Target: RICIN domain-containing protein from *Amycolatopsis* (possibly one domain of it), numbered sequentially: MRQLIQRHGRKFAAATAVSAALAVGTALPAHAAPTVYRITTVATLAVDVAGSSSDSGAAVIQWPINNGQNQEWTLVGKSYGSWLVNYRTGKCLSVSGASTSAGAPLVQYPCGDVAHEEWALEPVNSGTAYVLRNANSHQVIDVPGGTGNWGTQLEQWPSNGNPNQYFWFQSVA

Starting nanobody, also numbered sequentially along the chain: EVQLVESGGGLVQAGESLRLSCAASGSVSGILFEGWYRQPPGKQREGVAAIEGGGIIPYAESVKGRFAISKANAKNTVYLQMNSLRPEDTAVYYCKVLKGTTSYWGQGTQVTVSS

Modelled complex:
């Protein structure tokens, strides 16, 4: 008689509602959507994946603001800094060939756990702008020659305090 | 390599029109954008109009409504239609393409608008 009751004790195994208990801890899926940014240069030009290209290695340039998703970026926290993820393509802001050379061009590339795709955002200009420092080279994103020309490809360069190394983040979603 | 040949510049009077052409030759696959730029006397080169895939076509504020950029893909040629020209449109006009990570520039064509 008692053993029938014992066979009825499936509750401890199921209770493990353990799967449900995992649901207990994880049943609260309330998380905010990631903020989407337009990033601009001192010339008030957007950081843009050229040609709205989906290709790995496509140039990252400064370009007139056009509300295109190729000009929109999300931040994904990593151990040194963040990935800057293009909203259209899901690819990361990267340094061509993982170069540590001054003047190496910036491109989009598939996101990996690699240092040359991690950028530390360092406040400047009384906290209104950022310098973006590369984890691999320790150089910062730079507009070559400080030009305001449309379609200029961005580069990494030694930090020098000049405004052509400053970037503004504006939430667009 | 890409070679760019600009044509269509010249001397015109205010209110007249010109059409600039930029013919691209050589290895023309993989062009990411094409654009027209100008350098007014004593000033830095500035963007005029450009084509970047299917996005909104940017124009300099001073030329909106008067200039139109277009492309004939079969000819690898980019055009700039310039209407209602003003003396302040006087400049050397350059075309540019970006292929991969390399920019190519034409040698420029002079546009002079007399009052």
């Amino acid at each position: 008689m008692r053993q029938l009751i014992q066979r009825h004790g499936r509750k401890f195994a199921a209770a493990t509602a353990v799967s449900a208990a995992l649901a207990v801890g994880t049943a609260l899926p309330a998380h905010a959507a990631p903020t989407v940014y337009r990033i601009t240069t001192v010339a008030t030009l957007a950081v843009d994946v050229a040609g709205s290209s989906s290709d790995s290695g496509a140039a990252v340039i400064q370009w007139p603001i056009n509300n295109g998703q190729n000009q929109e970026w999300t931040l994904v926290g990593k151990s040194y800094g963040s990935w800057l993820v293009n909203y259209r393509t899901g690819k990361c802001l990267s340094v061509s060939g993982a170069s540590t050379s001054a003047g190496a061009p910036l491109v989009q590339y598939p996101c990996g756990d690699v240092a040359h795709e991690e950028w530390a955002l360092e406040p400047v200009n009384s906290g209104t702008a950022y310098v973006l420092r590369n984890a691999n080279s320790h150089q910062v994103i730079d507009v070559p020659g400080g030009t305001g020309n449309w379609g200029t490809q961005l580069e990494q360069w030694p930090s020098n305090g000049n405004p052509n190394q400053y970037f503004w983040f504006q939430s667009v979603a | 390599e890409v070679q760019l040949v600009e044509s269509g510049g010249g001397l015109v009077q205010a209110g007249e029109s010109l059409r600039l052409s930029c013919a691209a030759s050589g290895s023309v696959s993989g062009i990411l954008f094409e654009g027209w730029y100008r350098q007014p006397p004593g000033k830095q080169r500035e963007g005029v109009a450009a084509i970047e895939g299917g996005g909104i076509i940017p124009y300099a504020e001073s030329v909106k409504g008067r200039f139109a950029i277009s492309k004939a893909n079969a000819k690898n040629t980019v055009y700039l239609q310039m209407n209602s020209l003003r003396p302040e449109d006087t400049a050397v006009y350059y075309c540019k393409v970006l292929k991969g990570t390399t920019s190519y520039w034409g040698q420029g064509t002079q546009v002079t608008v007399s009052s």

The structures here are computed, and every statement about binding is inferred from them; nothing was measured.

## Mutant 1: G53S

G53S, a single mutation in CDR2, ranked far lower than the starting nanobody, so the working design was unchanged. Glycine 53 had only grazed the target's G51. With serine there, the model no longer settled on a way to dock the binder, leaving no new contacts to compare. The old contact was too slight to explain so large a drop.

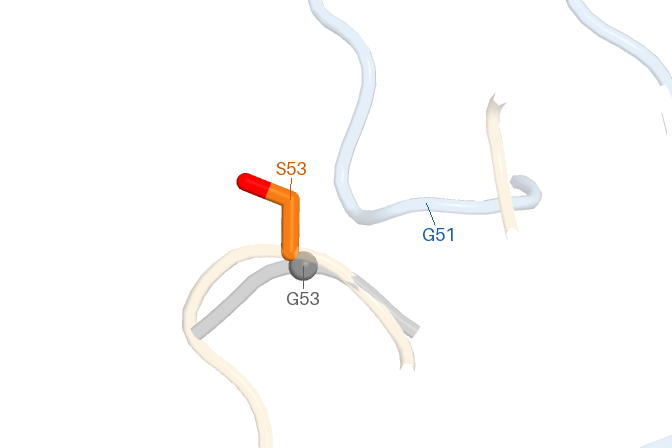
G53S up close with the target's G51; the old side chain is gray, the new one orange and the target blue. Only one of the repeated predictions is pictured each time, with dashes for its possible hydrogen bonds; only those that persist from model to model count as bonds in the text.

## Mutant 2: E52I + T101L

This pair, one mutation in CDR2 and one in CDR3, ranked far lower and was dropped. The binder's E52 had hydrogen-bonded to the target's W63 and to the backbone of G51, and had lain against A50, G51 and W63, though its negative charge sat close to that of D48. T101 had rested on Q153. Isoleucine and leucine cannot form side-chain hydrogen bonds, which may have contributed, but the docking became uncertain and the two mutations were not separated.

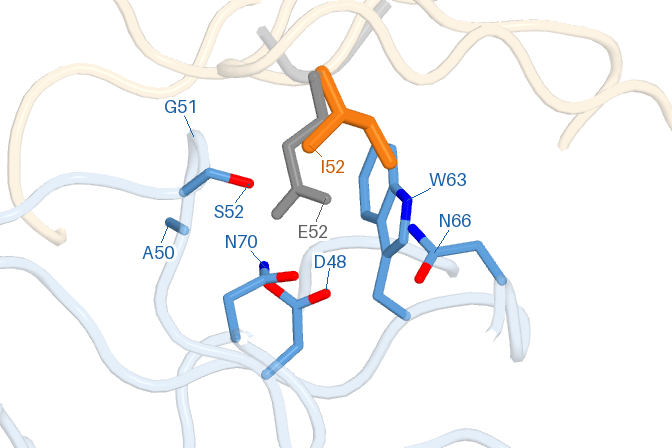
E52I laid onto the earlier design's pose, with the target's D48, A50, G51, S52, W63, N66 and N70.

## Mutant 3: E52D + G100S

Keeping the negative charge at position 52 but shortening the side chain, together with a serine in CDR3, also ranked far lower. The working design stayed as it was. E52 had the hydrogen bonds and packing described above, while G100 had only skimmed the target's A59. Aspartate may have been too short to keep glutamate's contacts, but no dependable pose remained in which to check, and G100S could have contributed.

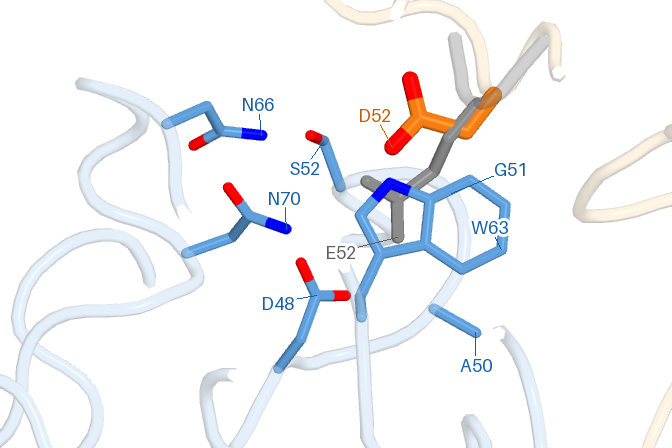
E52D in close-up, with the target's D48, A50, G51, S52, W63, N66 and N70.

## Mutant 4: F33Y

F33Y, in CDR1, ranked far lower and was not kept. F33 had packed against the target's I61, W63 and G151, a largely non-polar patch. Tyrosine keeps the aromatic ring and adds a polar hydroxyl, and the predicted docking fell apart. The likely reason is that this hydroxyl was poorly placed among non-polar neighbors. An aromatic ring alone was evidently not enough here.

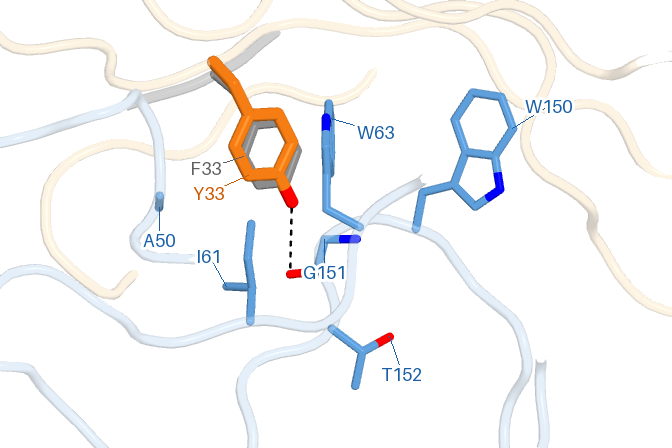
F33Y beside the target's A50, I61, W63, W150, G151 and T152.

## Mutant 5: F33T + A50I

The working design again held its place, as this CDR1 and CDR2 pair ranked far below it. F33 had covered I61, W63 and G151 of the target, and the binder's own A50 had sat against W63. Threonine is smaller and more polar than phenylalanine, while isoleucine is bulkier than alanine. Either change could have disturbed the fit, and with no reliable pose the blame cannot be divided.

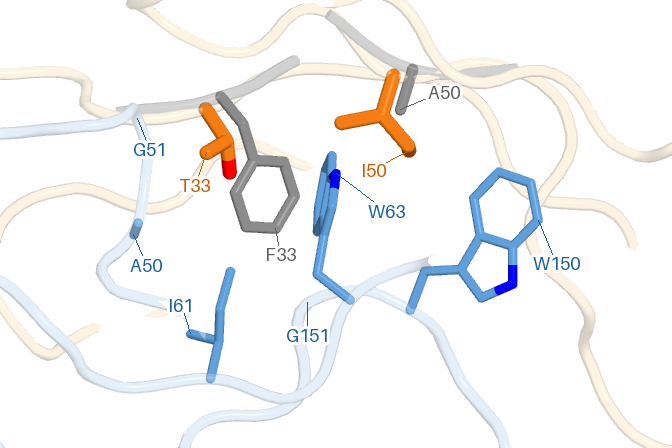
F33T and A50I, with the target's A50, G51, I61, W63, W150 and G151.

## Mutant 6: E52M + P58W

Two CDR2 mutations together ranked far lower, and neither was carried forward. E52 had supplied hydrogen bonds to W63 and the backbone of G51, and P58 had packed against the target's W63, P64 and W150. Methionine removes the charge, and tryptophan is much larger than proline, so crowding at position 58 is one possible cause. The model gave no trustworthy placement to test that idea.

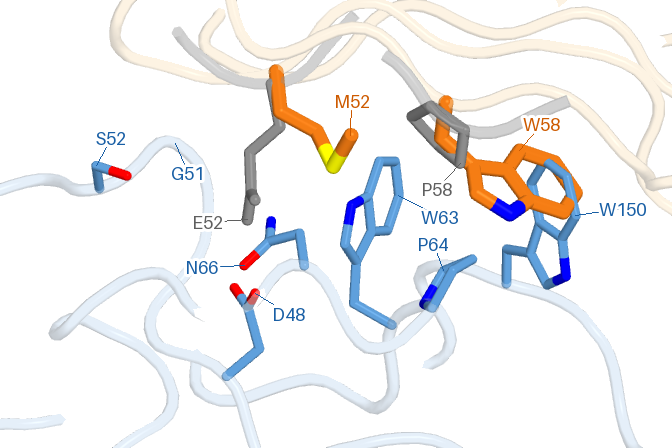
E52M and P58W laid onto the earlier design's pose, with the target's D48, G51, S52, W63, P64, N66 and W150.

## Mutant 7: I56G + G100R

With a CDR2 side chain removed and a large, charged one added in CDR3, this mutant ranked about level with the working design, which was kept. I56 had only brushed the target's N66, and G56 made no lasting contact. R100, like G100 before it, made just a light touch on A59. Elsewhere, E52 gained a hydrogen bond to N66 but lost the one to the backbone of G51, along with its packing on A50 and its closeness to D48. The binder's A60 now packed on W150, and T101 on A59. These gains and losses may have roughly balanced.

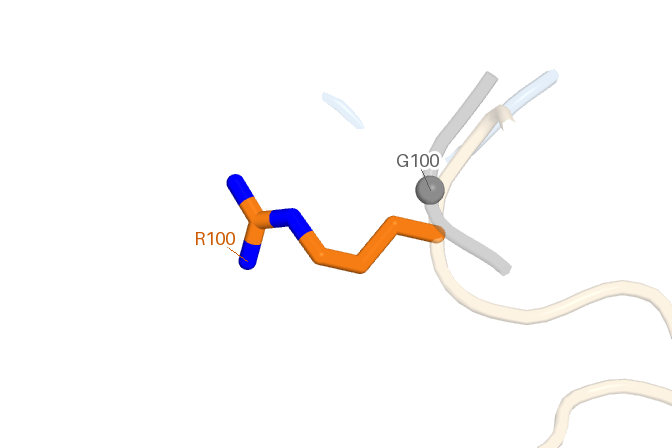
G100R in close-up, with no target residue near enough to be drawn.

## Mutant 8: F33S

F33S ranked far lower, and the working design did not change. This single mutation replaced the large aromatic side chain on I61, W63 and G151 with a small polar one. The binder could no longer be placed with any assurance. Losing non-polar bulk from this patch is the probable cause.

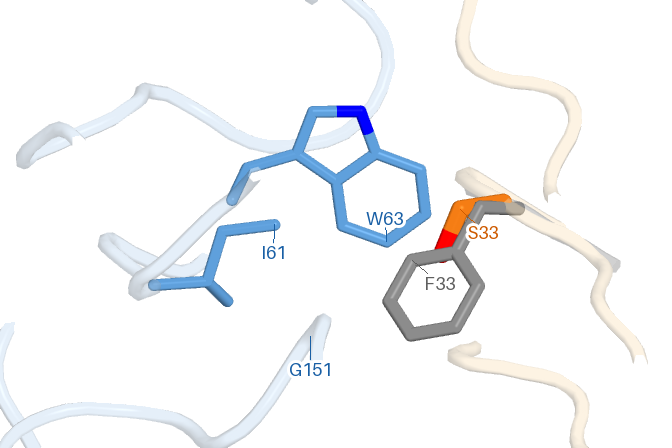
F33S with the target's I61, W63 and G151.

## Mutant 9: F33L + Y59E

Leucine at position 33, with glutamate at 59 in CDR2, ranked far lower and was set aside. F33 had its usual packing on I61, W63 and G151, while Y59 had made only slight contact with the target's W150. Leucine is non-polar but lacks an aromatic ring, and glutamate brings a charge. Either might have hurt, and the unsettled docking does not show which did.

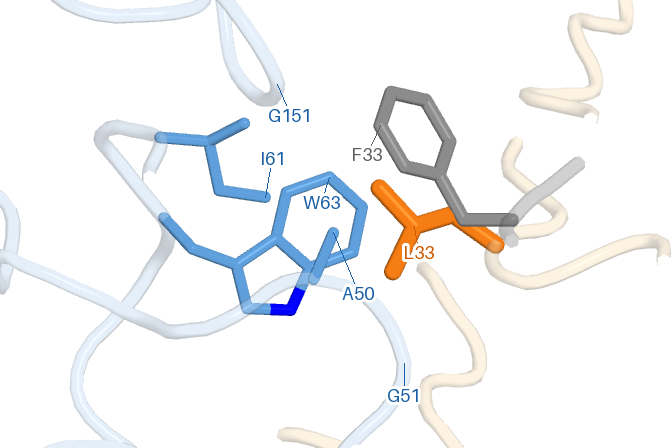
F33L with the target's A50, G51, I61, W63 and G151.

## Mutant 10: L32A

L32A, a single CDR1 mutation, ranked higher and became the working design. L32 had packed on the target's A50, and the smaller A32 still did. Two other contacts disappeared: E52 no longer packed on the target's A50, nor P58 on W63. The listed contacts therefore do not explain the gain. They show only that leucine's extra bulk was not needed to keep the contact with A50.

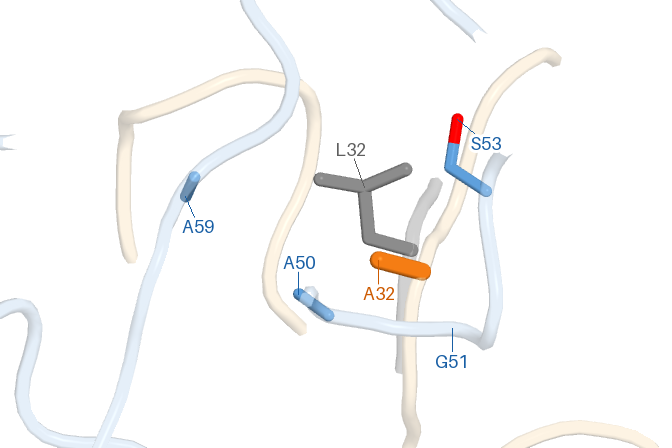
L32A beside the target's A50, G51, S53 and A59.

## Mutant 11: L98F

Made on the L32A background, L98F in CDR3 ranked higher and was carried forward. L98 had lightly touched the target's A50, A59 and I61. F98 packed firmly on A50 and A59, and P58 regained its packing on W63. The larger, aromatic side chain probably covered more of this mostly non-polar surface.

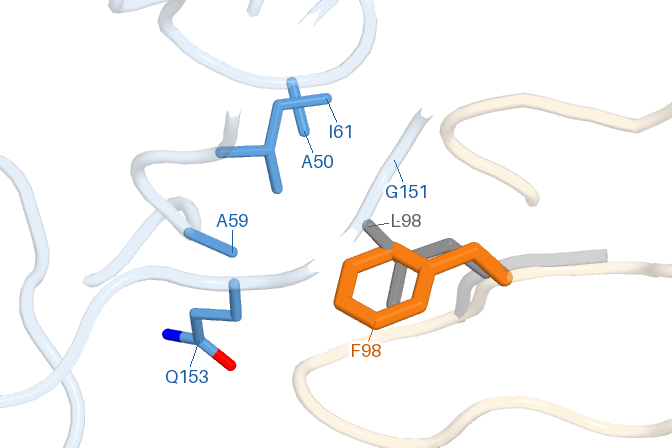
L98F with the target's A50, A59, I61, G151 and Q153.

## Mutant 12: A50L

A50L, a lone mutation in CDR2, ranked far lower, leaving L32A + L98F as the working design. The binder's A50 had packed on the target's W63 and W150. Leucine is also non-polar, so polarity is an unlikely culprit; its greater size may have left too little room between binder and target. No firm pose was predicted.

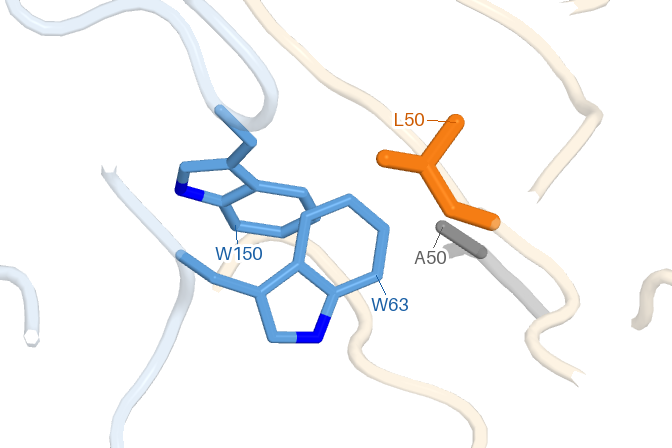
A50L with the target's W63 and W150.

## Mutant 13: Y59S + F98L

This mutant returned position 98 to leucine and put serine at 59. It ranked far lower and was discarded. F98 had packed on the target's A50 and A59, whereas Y59 had only grazed W150. Losing the aromatic ring at 98 probably cost something, but leucine had been workable there before L98F. The size of the fall may therefore owe something to Y59S or to the combination.

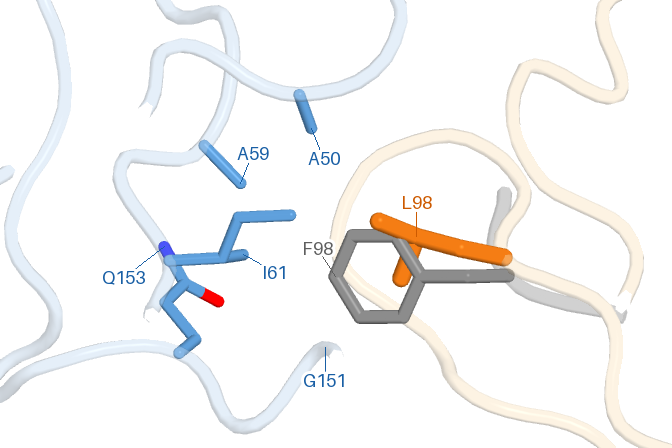
F98L laid onto the earlier design's pose, with the target's A50, A59, I61, G151 and Q153.

## Mutant 14: G53S + G54L

Two neighboring CDR2 glycines were replaced, and the mutant ranked lower, though this time the docking held. The working design was retained. G53 had made a hydrogen bond to the target's S52 through its own backbone; S53 instead used its side chain to bond to the backbone of G51. L54 packed on S52, which G54 had barely reached. Meanwhile, E52 lost its hydrogen bond to the backbone of G51. The new serine bond may simply have replaced that one, with no net gain.

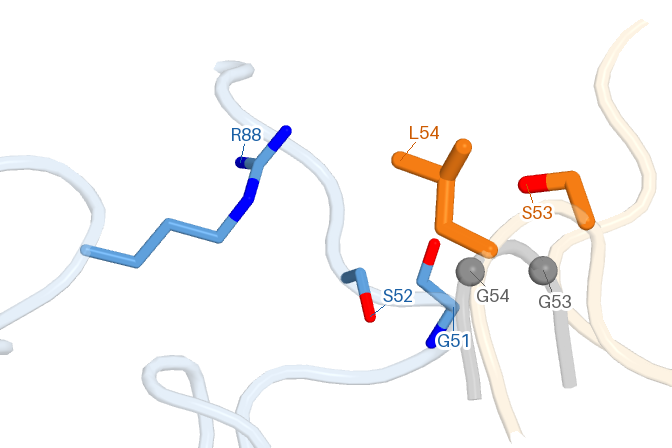
G53S and G54L with the target's G51, S52 and R88.

## Mutant 15: E52P + G54L

E52P + G54L ranked about the same as the working design and was not adopted. P52 kept packing on the target's W63 but lost E52's hydrogen bonds to W63 and the backbone of G51, as well as its packing on G51. It also removed the negative charge near D48. L54 again packed on S52. Relief of the repulsion between like charges may have offset the lost bonds.

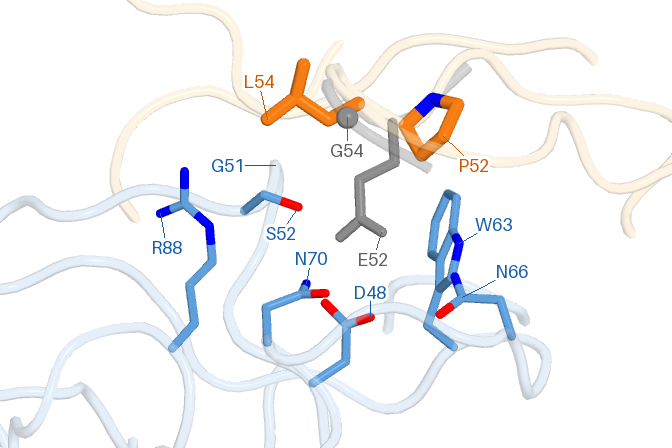
E52P and G54L with the target's D48, G51, S52, W63, N66, N70 and R88.

## Mutant 16: E52P + G53S

Proline at 52 was next paired with serine at 53, and this mutant ranked higher, becoming the working design. P52 made only light contact with G51 and W63, and again there was no negative charge beside D48. S53's side chain hydrogen-bonded to the backbone of G51, replacing G53's backbone bond to S52. G54 gained a backbone-to-backbone hydrogen bond with G51, and F98 packed on Q153, while the binder's A50 lost its packing on W150. Less charge repulsion and the new bonds may both have helped, but the pair was tested only together.

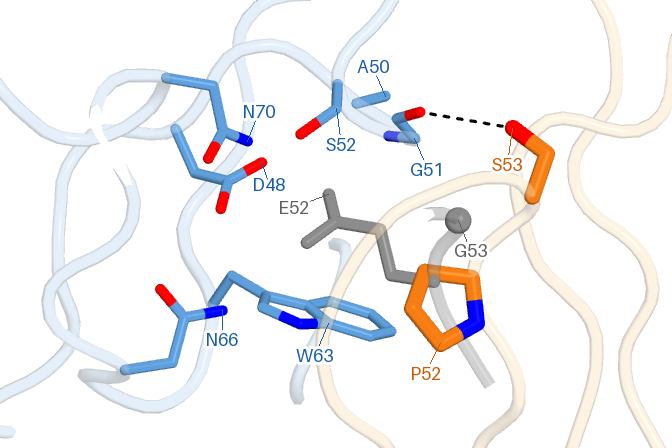
E52P and G53S with the target's D48, A50, G51, S52, W63, N66 and N70.

## Mutant 17: G54Y

G54Y, again in CDR2, ranked lower, so glycine was kept. G54 had shared a backbone-to-backbone hydrogen bond with the target's G51. That bond was gone with Y54, whose large side chain only skimmed G51 and S52. F98 gained packing on the target's A50, which evidently did not make up the difference. The added bulk probably cost more than it returned.

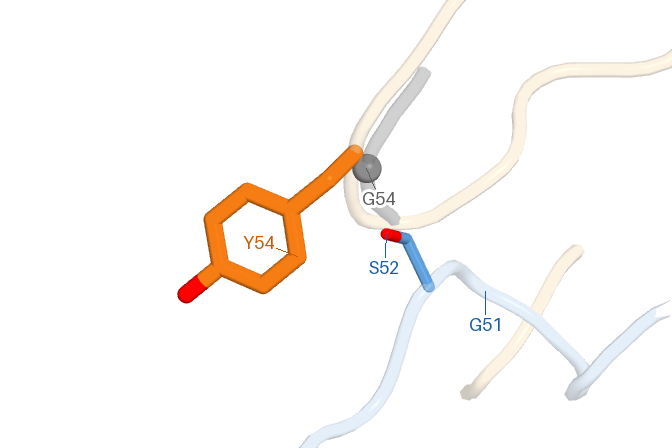
G54Y with the target's G51 and S52.

## Mutant 18: I56T + T101S

One mutation in CDR2 and one in CDR3 together ranked higher and were carried forward. I56 had packed on the target's N66, and T56 touched it only lightly. T101 had packed on Q153, while S101 formed a hydrogen bond to it. That bond between two polar side chains is a plausible source of the gain, though the effect of I56T was not isolated.

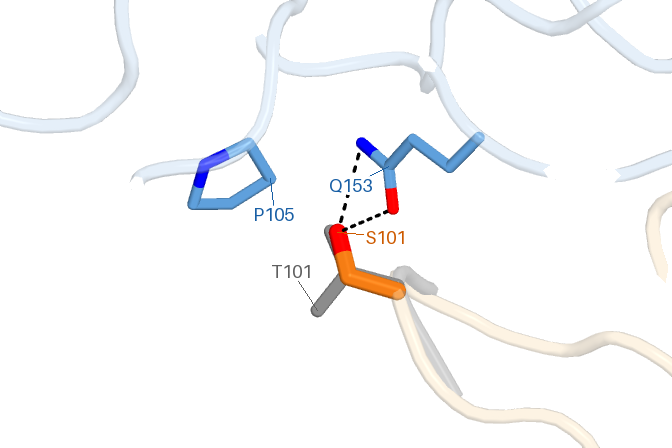
T101S with the target's P105 and Q153.

## The final design

The last mutant was the best overall, and it ranked far above the starting nanobody. It carries L32A + E52P + G53S + I56T + L98F + T101S, and its interface was predicted with confidence.

Final design: EVQLVESGGGLVQAGESLRLSCAASGSVSGIAFEGWYRQPPGKQREGVAAIPSGGTIPYAESVKGRFAISKANAKNTVYLQMNSLRPEDTAVYYCKVFKGSTSYWGQGTQVTVSS

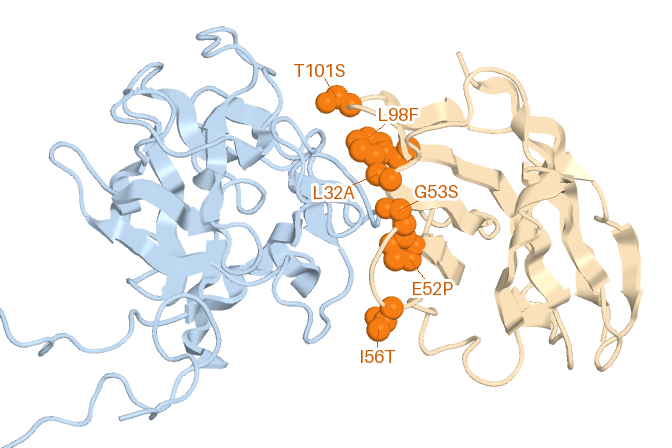
The whole final complex, with the target pale blue, the binder pale orange and the side chains that differ from the start shown as orange spheres.

## What this target wants from a binder

The predictions favor a non-polar core around the target's I61, W63 and W150, with small or polar groups around its edge. At position 33, phenylalanine was best: tyrosine and serine failed alone, and threonine and leucine failed in pairs. The position seems to need a side chain that is both aromatic and free of a polar group. Next to it, position 50 favors alanine. Leucine failed there alone, and isoleucine failed alongside F33T, so extra bulk is best avoided.

Position 98 favored phenylalanine over leucine, for packing near the target's A50, A59 and I61. Position 32 favored alanine over leucine, though the contacts do not say why.

Position 52 resists a simple rule. Glutamate made hydrogen bonds but sat near the like charge of D48. Isoleucine, methionine and aspartate all came with far lower ranks, each beside another mutation. Proline was level with G54L and better with G53S, so those hydrogen bonds were not essential in the later designs. Serine at 53 depended on its surroundings: it failed alone in the starting design, ranked lower with G54L and higher with E52P. Glycine is the safer choice at 54, where tyrosine ranked lower and leucine never came with a gain.

At position 101, a small side chain able to hydrogen-bond to Q153 looks suitable. Serine was in a higher-ranked pair and leucine in a failed one, but neither was tried alone. Position 56 seems undemanding, since glycine came with a level result and threonine with a better one. Position 100 remains unclear: arginine was tolerated alongside I56G, while serine appeared only in a failed pair.

P58 packed on W63, P64 and W150 in the final design, and its one replacement, tryptophan, was in a failed pair. Keeping proline is the cautious choice. Keeping Y59 is too, as both its replacements were in failed pairs, although its own contact was slight. Y37, in the framework, was never varied; it packed on W150 and hydrogen-bonded to that residue's backbone, which is reason enough to leave it in place.